Interviewer: The target is a retropepsin-like aspartic protease from Caballeronia sordidicola.

Its sequence is: MPAPIGFLGSNILTRYDVELDFPARTIALYSVSNCVGRFVPWSGQFTAFSADLTRRNRFVLHISANGHPIRAVIDTGAETSIAAKASIAGTGADLTGMDKTVPMYNFGWDGEPIASYRHSVDLEVGAERFPSASIEVGDIVLPDFDMVLGMDYLRGRRVWLSYSTGWVFMQRMDAS

The starting minibinder is: MILVEIHKIDDNPEKMRKAFEKLKKKFPNFDIEFRELEKGGSLITVRIEPEELNEVFEFILEIDKEGLLKGASIDIEPL

In silico complex, binder last:
Amino acid sequence: MPAPIGFLGSNILTRYDVELDFPARTIALYSVSNCVGRFVPWSGQFTAFSADLTRRNRFVLHISANGHPIRAVIDTGAETSIAAKASIAGTGADLTGMDKTVPMYNFGWDGEPIASYRHSVDLEVGAERFPSASIEVGDIVLPDFDMVLGMDYLRGRRVWLSYSTGWVFMQRMDAS
Amino acid sequence: MILVEIHKIDDNPEKMRKAFEKLKKKFPNFDIEFRELEKGGSLITVRIEPEELNEVFEFILEIDKEGLLKGASIDIEPL
Repeated sequence: MPAPIGFLGSNILTRYDVELDFPARTIALYSVSNCVGRFVPWSGQFTAFSADLTRRNRFVLHISANGHPIRAVIDTGAETSIAAKASIAGTGADLTGMDKTVPMYNFGWDGEPIASYRHSVDLEVGAERFPSASIEVGDIVLPDFDMVLGMDYLRGRRVWLSYSTGWVFMQRMDAS
Repeated sequence: MILVEIHKIDDNPEKMRKAFEKLKKKFPNFDIEFRELEKGGSLITVRIEPEELNEVFEFILEIDKEGLLKGASIDIEPL
């Protein structure tokens, strides 16, 4: 079954916002050109991010690792979140000896395995605080961002991606 | 009552201060405060009634057209 990617071609996305409700397993497109849909119709606690929208239509959030600003791209195609080793070292983390632990392997774009290791990082994503979060840290090059924020983070949330504004809205659905 | 917290991580508060002044000018009767954080970054808090949220967000999007809130996160919390 072909993916619906052609349905969401990049030249049309500027007229729509996309809601991804992972717990409900739904995707909805909203036209915002002539309605009051510039912000989400959500109630309760939620967070909005003034993200960077890249030329490849990816949203990059400004978050904190170990008290230092880092840039994390939202990637629904990534099963786990992973941070670049150089970026995490730049937050003041002591990564000596990390390569002496049990590795996790991912495949790079050239097909070669890329080792990653779990490391404790204090993450802040909006108002959410994750002290001593165990995240994968790998010797990977991410030229435009420091971290991939994957489905391990996203799957308990609904996410509103506003291609028209560059804003991202998130609401945790498992905290009621 | 809703608490709206606008947070930016970077150490240069000038853009956040500019955003704060625009918010105070637009909503002079709202409870709006600005703080620079000791470990870096800055915070704007706005305390409003739920029916005021849409108007505040519309203005936030308007002032961000010049990038004043680029990289900020905004937490909306019912009190």

Designer: All structures and binding outcomes here are computed, not measured.

Interviewer: The binder's Ile9 sits in a loop against the target's Ile63, Ser64 and Pro69. Does predicted binding get worse or better with I9P?

Designer: Worse, most likely. Proline makes no steady target contact, although the binder's Leu53 now meets the target's Phe39. The compact ring probably cannot cover the patch that isoleucine reaches.

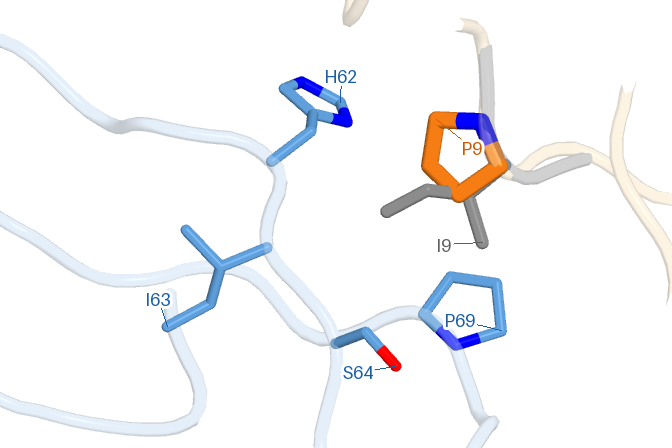
I9P is shown with the old side chain in gray, the new one in orange, and target residues His62, Ile63, Ser64 and Pro69 in blue. Only one of the repeated predictions is pictured each time, with dashes for its possible hydrogen bonds; the text counts only contacts that most of the models share.

Interviewer: Asp75, in the binder's fourth strand, hydrogen-bonds to the target's Gln45 and Thr47 and rests against Gln45 and Ala127. If D75T were made, would binding suffer?

Designer: Yes, it is predicted to. Threonine keeps the packing but loses both hydrogen bonds, perhaps because its hydroxyl has too short a reach.

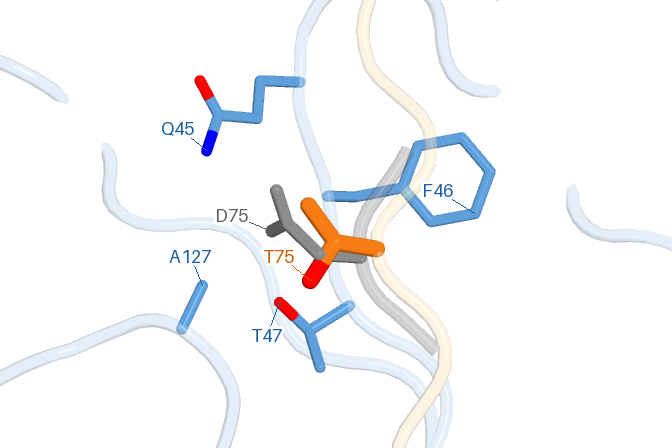
D75T is shown with target residues Gln45, Phe46, Thr47 and Ala127.

Interviewer: Asp64, in the binder's second helix, hydrogen-bonds to the target's Ser50 and Trp167 and leans on that tryptophan. What is the net effect of D64M?

Designer: A large loss in predicted binding, with no reliable placement on the target. Methionine cannot reproduce the carboxylate's hydrogen bonds, which suggests that they anchor the helix.

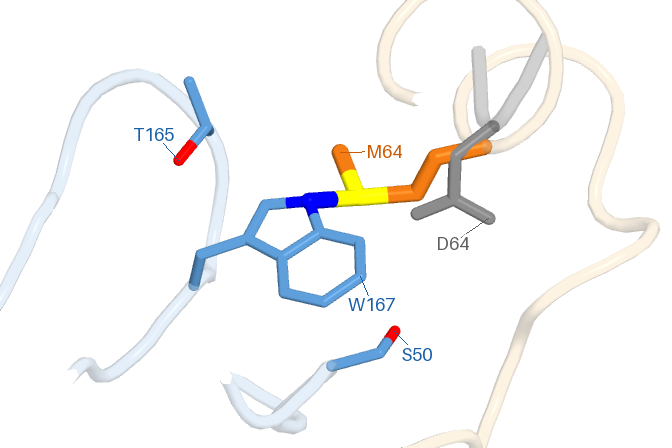
D64M is shown with target residues Ser50, Thr165 and Trp167.

Interviewer: Ala72, in the binder's fourth strand, pairs with the backbone of the target's Ser50. Predict which way A72M shifts affinity.

Designer: Downward; modelled affinity drops. The backbone hydrogen bond survives and the longer side chain finds no new partner, so the contacts don't explain the loss.

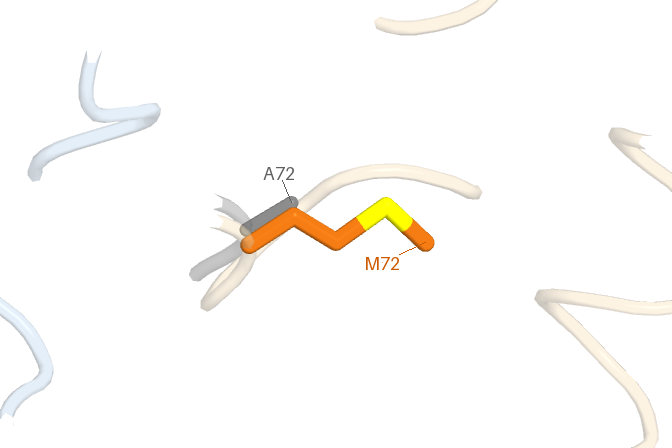
A72M is shown with no target residue near enough to draw.

Interviewer: Farther along that strand, Ile76 meets the target's Phe46 through both packing and a backbone hydrogen bond. Which binds more tightly, the I76A design or the best design so far?

Designer: The best design so far, still the starting one, by a wide predicted margin. Alanine only grazes the target's Gln45 and Phe46, and the binder's Phe57, Glu77 and Pro78 also lose contacts. Hydrophobic bulk here probably holds down the end of the strand.

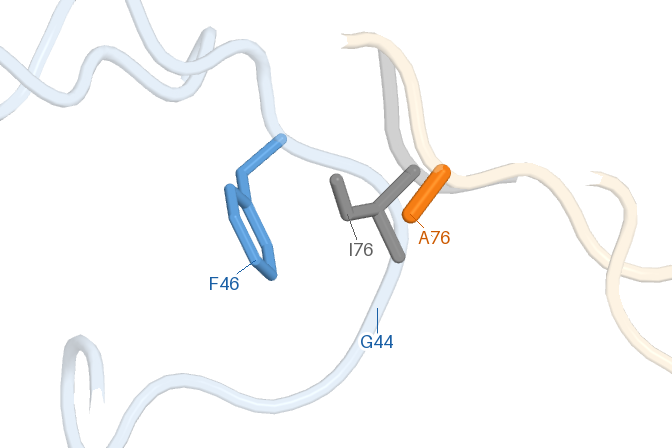
I76A is shown with target residues Gly44 and Phe46.

Interviewer: The binder's Leu69, in a loop, hydrogen-bonds through its backbone to the target's Ser50. Does L69E damage the interface?

Designer: Yes, predicted binding suffers greatly, and no convincing bound arrangement emerges. Glutamate could make the same backbone bond, so leucine's side chain may matter for shaping the loop.

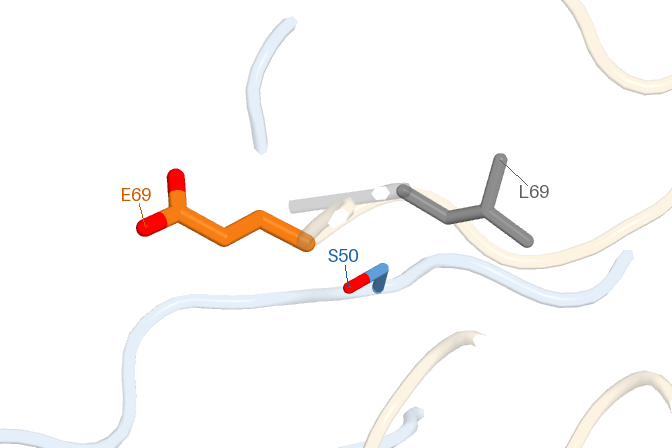
L69E is overlaid on the earlier design's pose, beside target residue Ser50.

Interviewer: L69T puts a small, uncharged residue in place of that leucine by the target's Ser50. Does binding get worse or better?

Designer: Far worse, the predictions say, and the binder's placement is again uncertain. Charge alone therefore cannot explain both results. The loop probably needs a sizeable hydrophobic side chain.

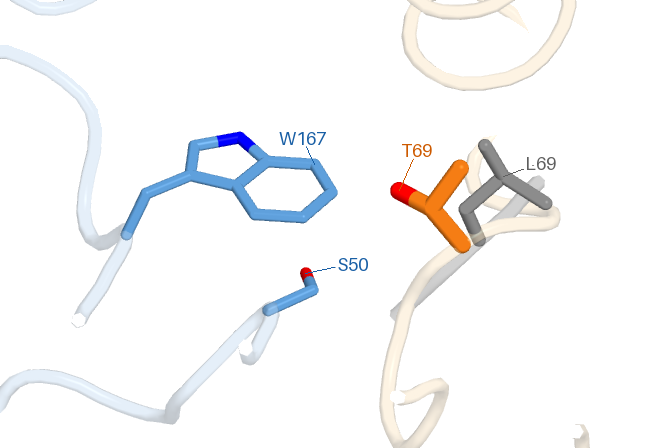
L69T is shown with target residues Ser50 and Trp167.

Interviewer: Return to the binder's Asp75, with its hydrogen bonds to the target's Gln45 and Thr47. If D75N were made, would binding suffer?

Designer: No, predicted binding improves greatly, and this becomes the best design so far. Asparagine keeps the Gln45 hydrogen bond and the packing against the target's Ala127, but gives up the Thr47 bond and the Gln45 packing. Threonine also removes the charge, so the benefit may lie in being neutral while still bonding to Gln45. The contacts alone don't account for so large a gain.

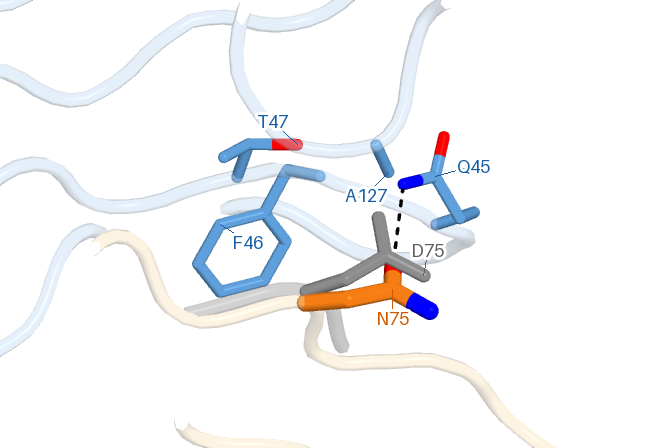
D75N is shown with target residues Gln45, Phe46, Thr47 and Ala127.

Interviewer: With D75N carried forward, the binder's Ile9 still lies against the target's Ile63, Ser64 and Pro69. What is the net effect of I9P now?

Designer: A net loss in expected binding. Proline merely brushes Pro69, so this patch seems to matter with either residue at binder position 75.

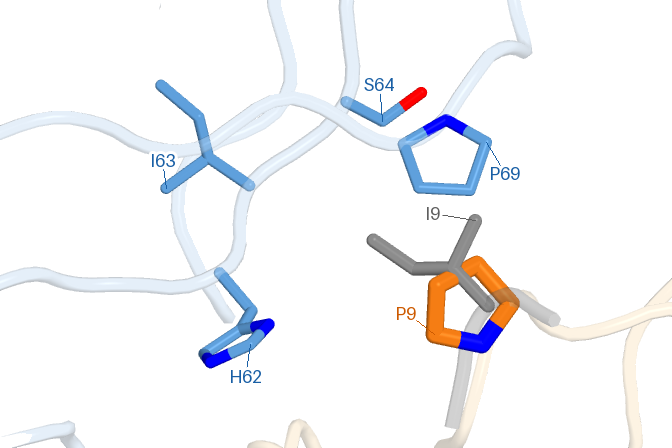
I9P is shown with target residues His62, Ile63, Ser64 and Pro69.

Interviewer: I76V trims a carbon from the binder's isoleucine beside the target's Phe46. Which way does affinity shift?

Designer: Neither way; predicted affinity is about the same, and Ile76 stays. Valine keeps the backbone bond and the packing, although the binder's Phe57 loses touch with the target's Trp167. Unlike alanine, it apparently has enough bulk for Phe46.

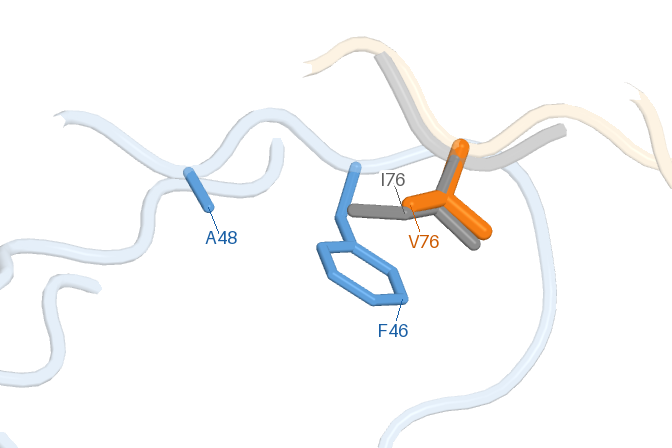
I76V is shown with target residues Phe46 and Ala48.

Interviewer: Ser73, in the binder's fourth strand, rests against the target's Phe49. Which binds more tightly, the S73I design or the best design so far?

Designer: The best design so far is predicted to bind much more tightly. Isoleucine touches the target's Gly126 as well as Phe49, but the binder's other contacts change. Asp64 loses its bond to target Ser50, Asn75 switches from target Gln45 to Thr47, and Glu77 leaves Gln45. The added bulk may push the strand out of position.

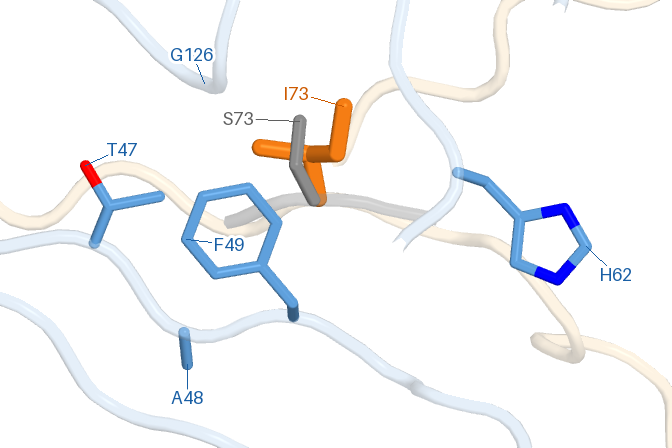
S73I is shown with target residues Thr47, Ala48, Phe49, His62 and Gly126.

Interviewer: Next door, the binder's Ile74 pairs with the backbone of the target's Ala48 and presses against its Trp167. Does I74V damage the interface?

Designer: No, it is predicted to benefit binding, so it joins D75N in the best design so far. Valine makes the same contacts, which leaves the gain unexplained. A smaller side chain may simply fit more easily against the tryptophan.

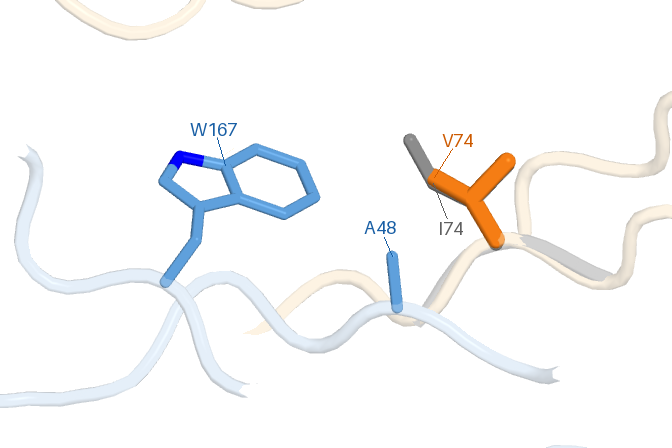
I74V is shown with target residues Ala48 and Trp167.

Interviewer: With Val74 in place, the binder's Ile76 still bonds to and packs against the target's Phe46. Does binding get worse or better with I76V?

Designer: Most likely neither, according to the predictions, so Ile76 stays. Both interactions persist, again suggesting that either branched side chain suits this aromatic neighbour.

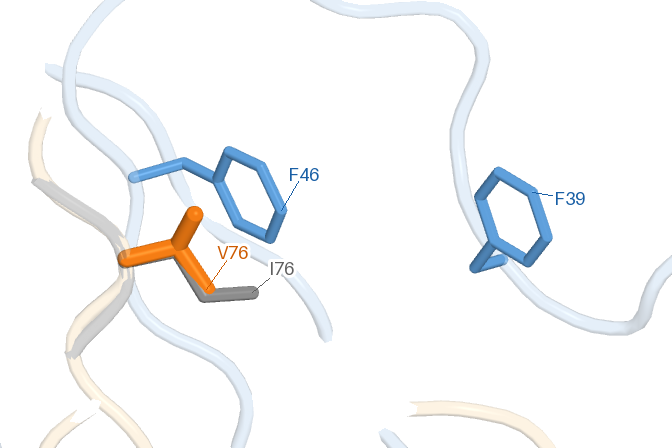
I76V is shown with target residues Phe39 and Phe46.

Interviewer: Asn54, in the binder's second helix, touches the target's Phe39. If N54E were made, would binding suffer?

Designer: No, it is expected to hold steady, and Asn54 stays. Glutamate has no consistent contact with the target, so the asparagine's contact probably contributes little.

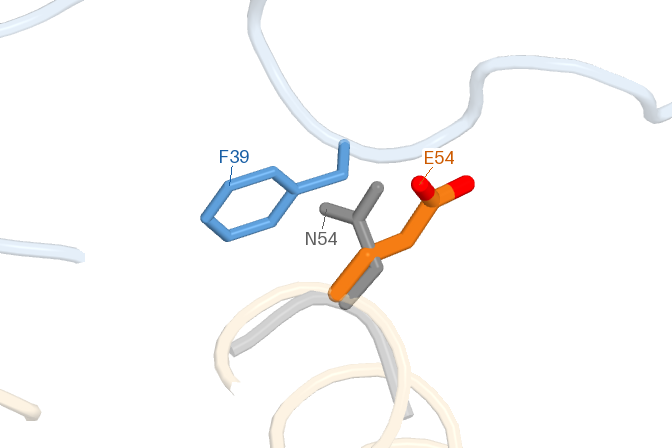
N54E is shown with target residue Phe39.

Interviewer: S73T adds a methyl group to the binder's serine beside the target's Phe49. What is the net effect?

Designer: A net loss in predicted binding. Like isoleucine, threonine keeps Phe49 and reaches the target's Gly126, while the binder's Asn75 gains a bond to target Thr47. Both mutations add contacts here yet fare worse, which suggests that there is little room for a branched side chain.

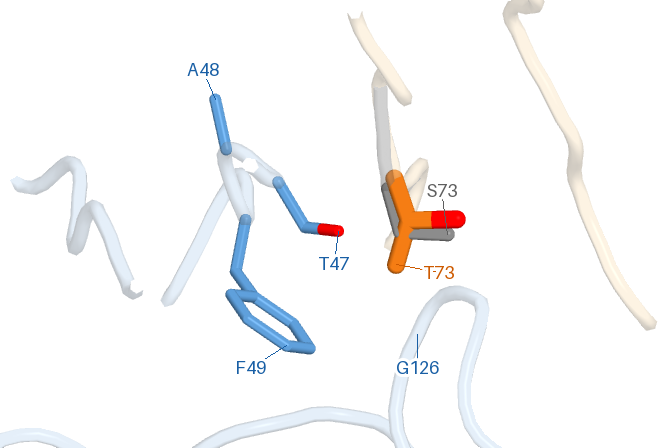
S73T is shown with target residues Thr47, Ala48, Phe49 and Gly126.

Interviewer: Which design is best overall?

Designer: The one carrying I74V and D75N. It is predicted to bind far better than the starting design, and its interface is modelled with confidence.

Its sequence is: MILVEIHKIDDNPEKMRKAFEKLKKKFPNFDIEFRELEKGGSLITVRIEPEELNEVFEFILEIDKEGLLKGASVNIEPL

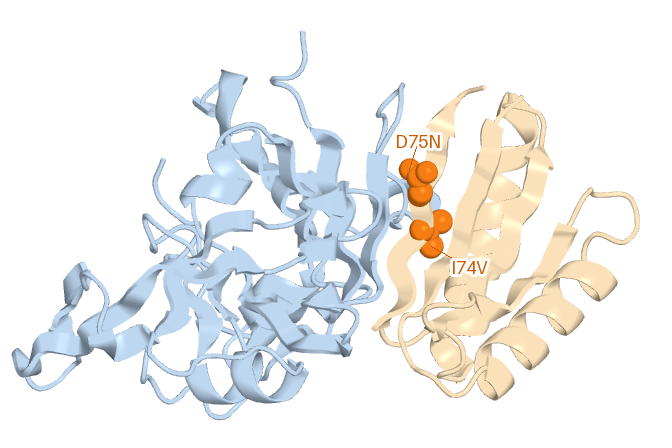
The final complex is shown with the target in pale blue, the binder in pale orange, and the I74V and D75N side chains as orange spheres.

Interviewer: What does this target want from a binder?

Designer: The predictions favor a strand, binder residues 71 to 76, that pairs with the backbone of the target's Phe46, Ala48 and Ser50. Beside it, the binder's helix brings hydrophobic Phe57, Ile60 and Leu61 against target Trp167, while Asp64 hydrogen-bonds to that tryptophan and to target Ser50.

Along the binder's strand, they favor small residues at 72 and 73, valine at 74, a neutral amide at 75, and isoleucine or valine at 76. In its loops they favor keeping Ile9 and Leu69, while helix position 54 accepts either asparagine or glutamate.

They argue against proline at 9, methionine at 64 or 72, polar replacements at 69, branching at 73, threonine at 75, and shrinking 76 to alanine.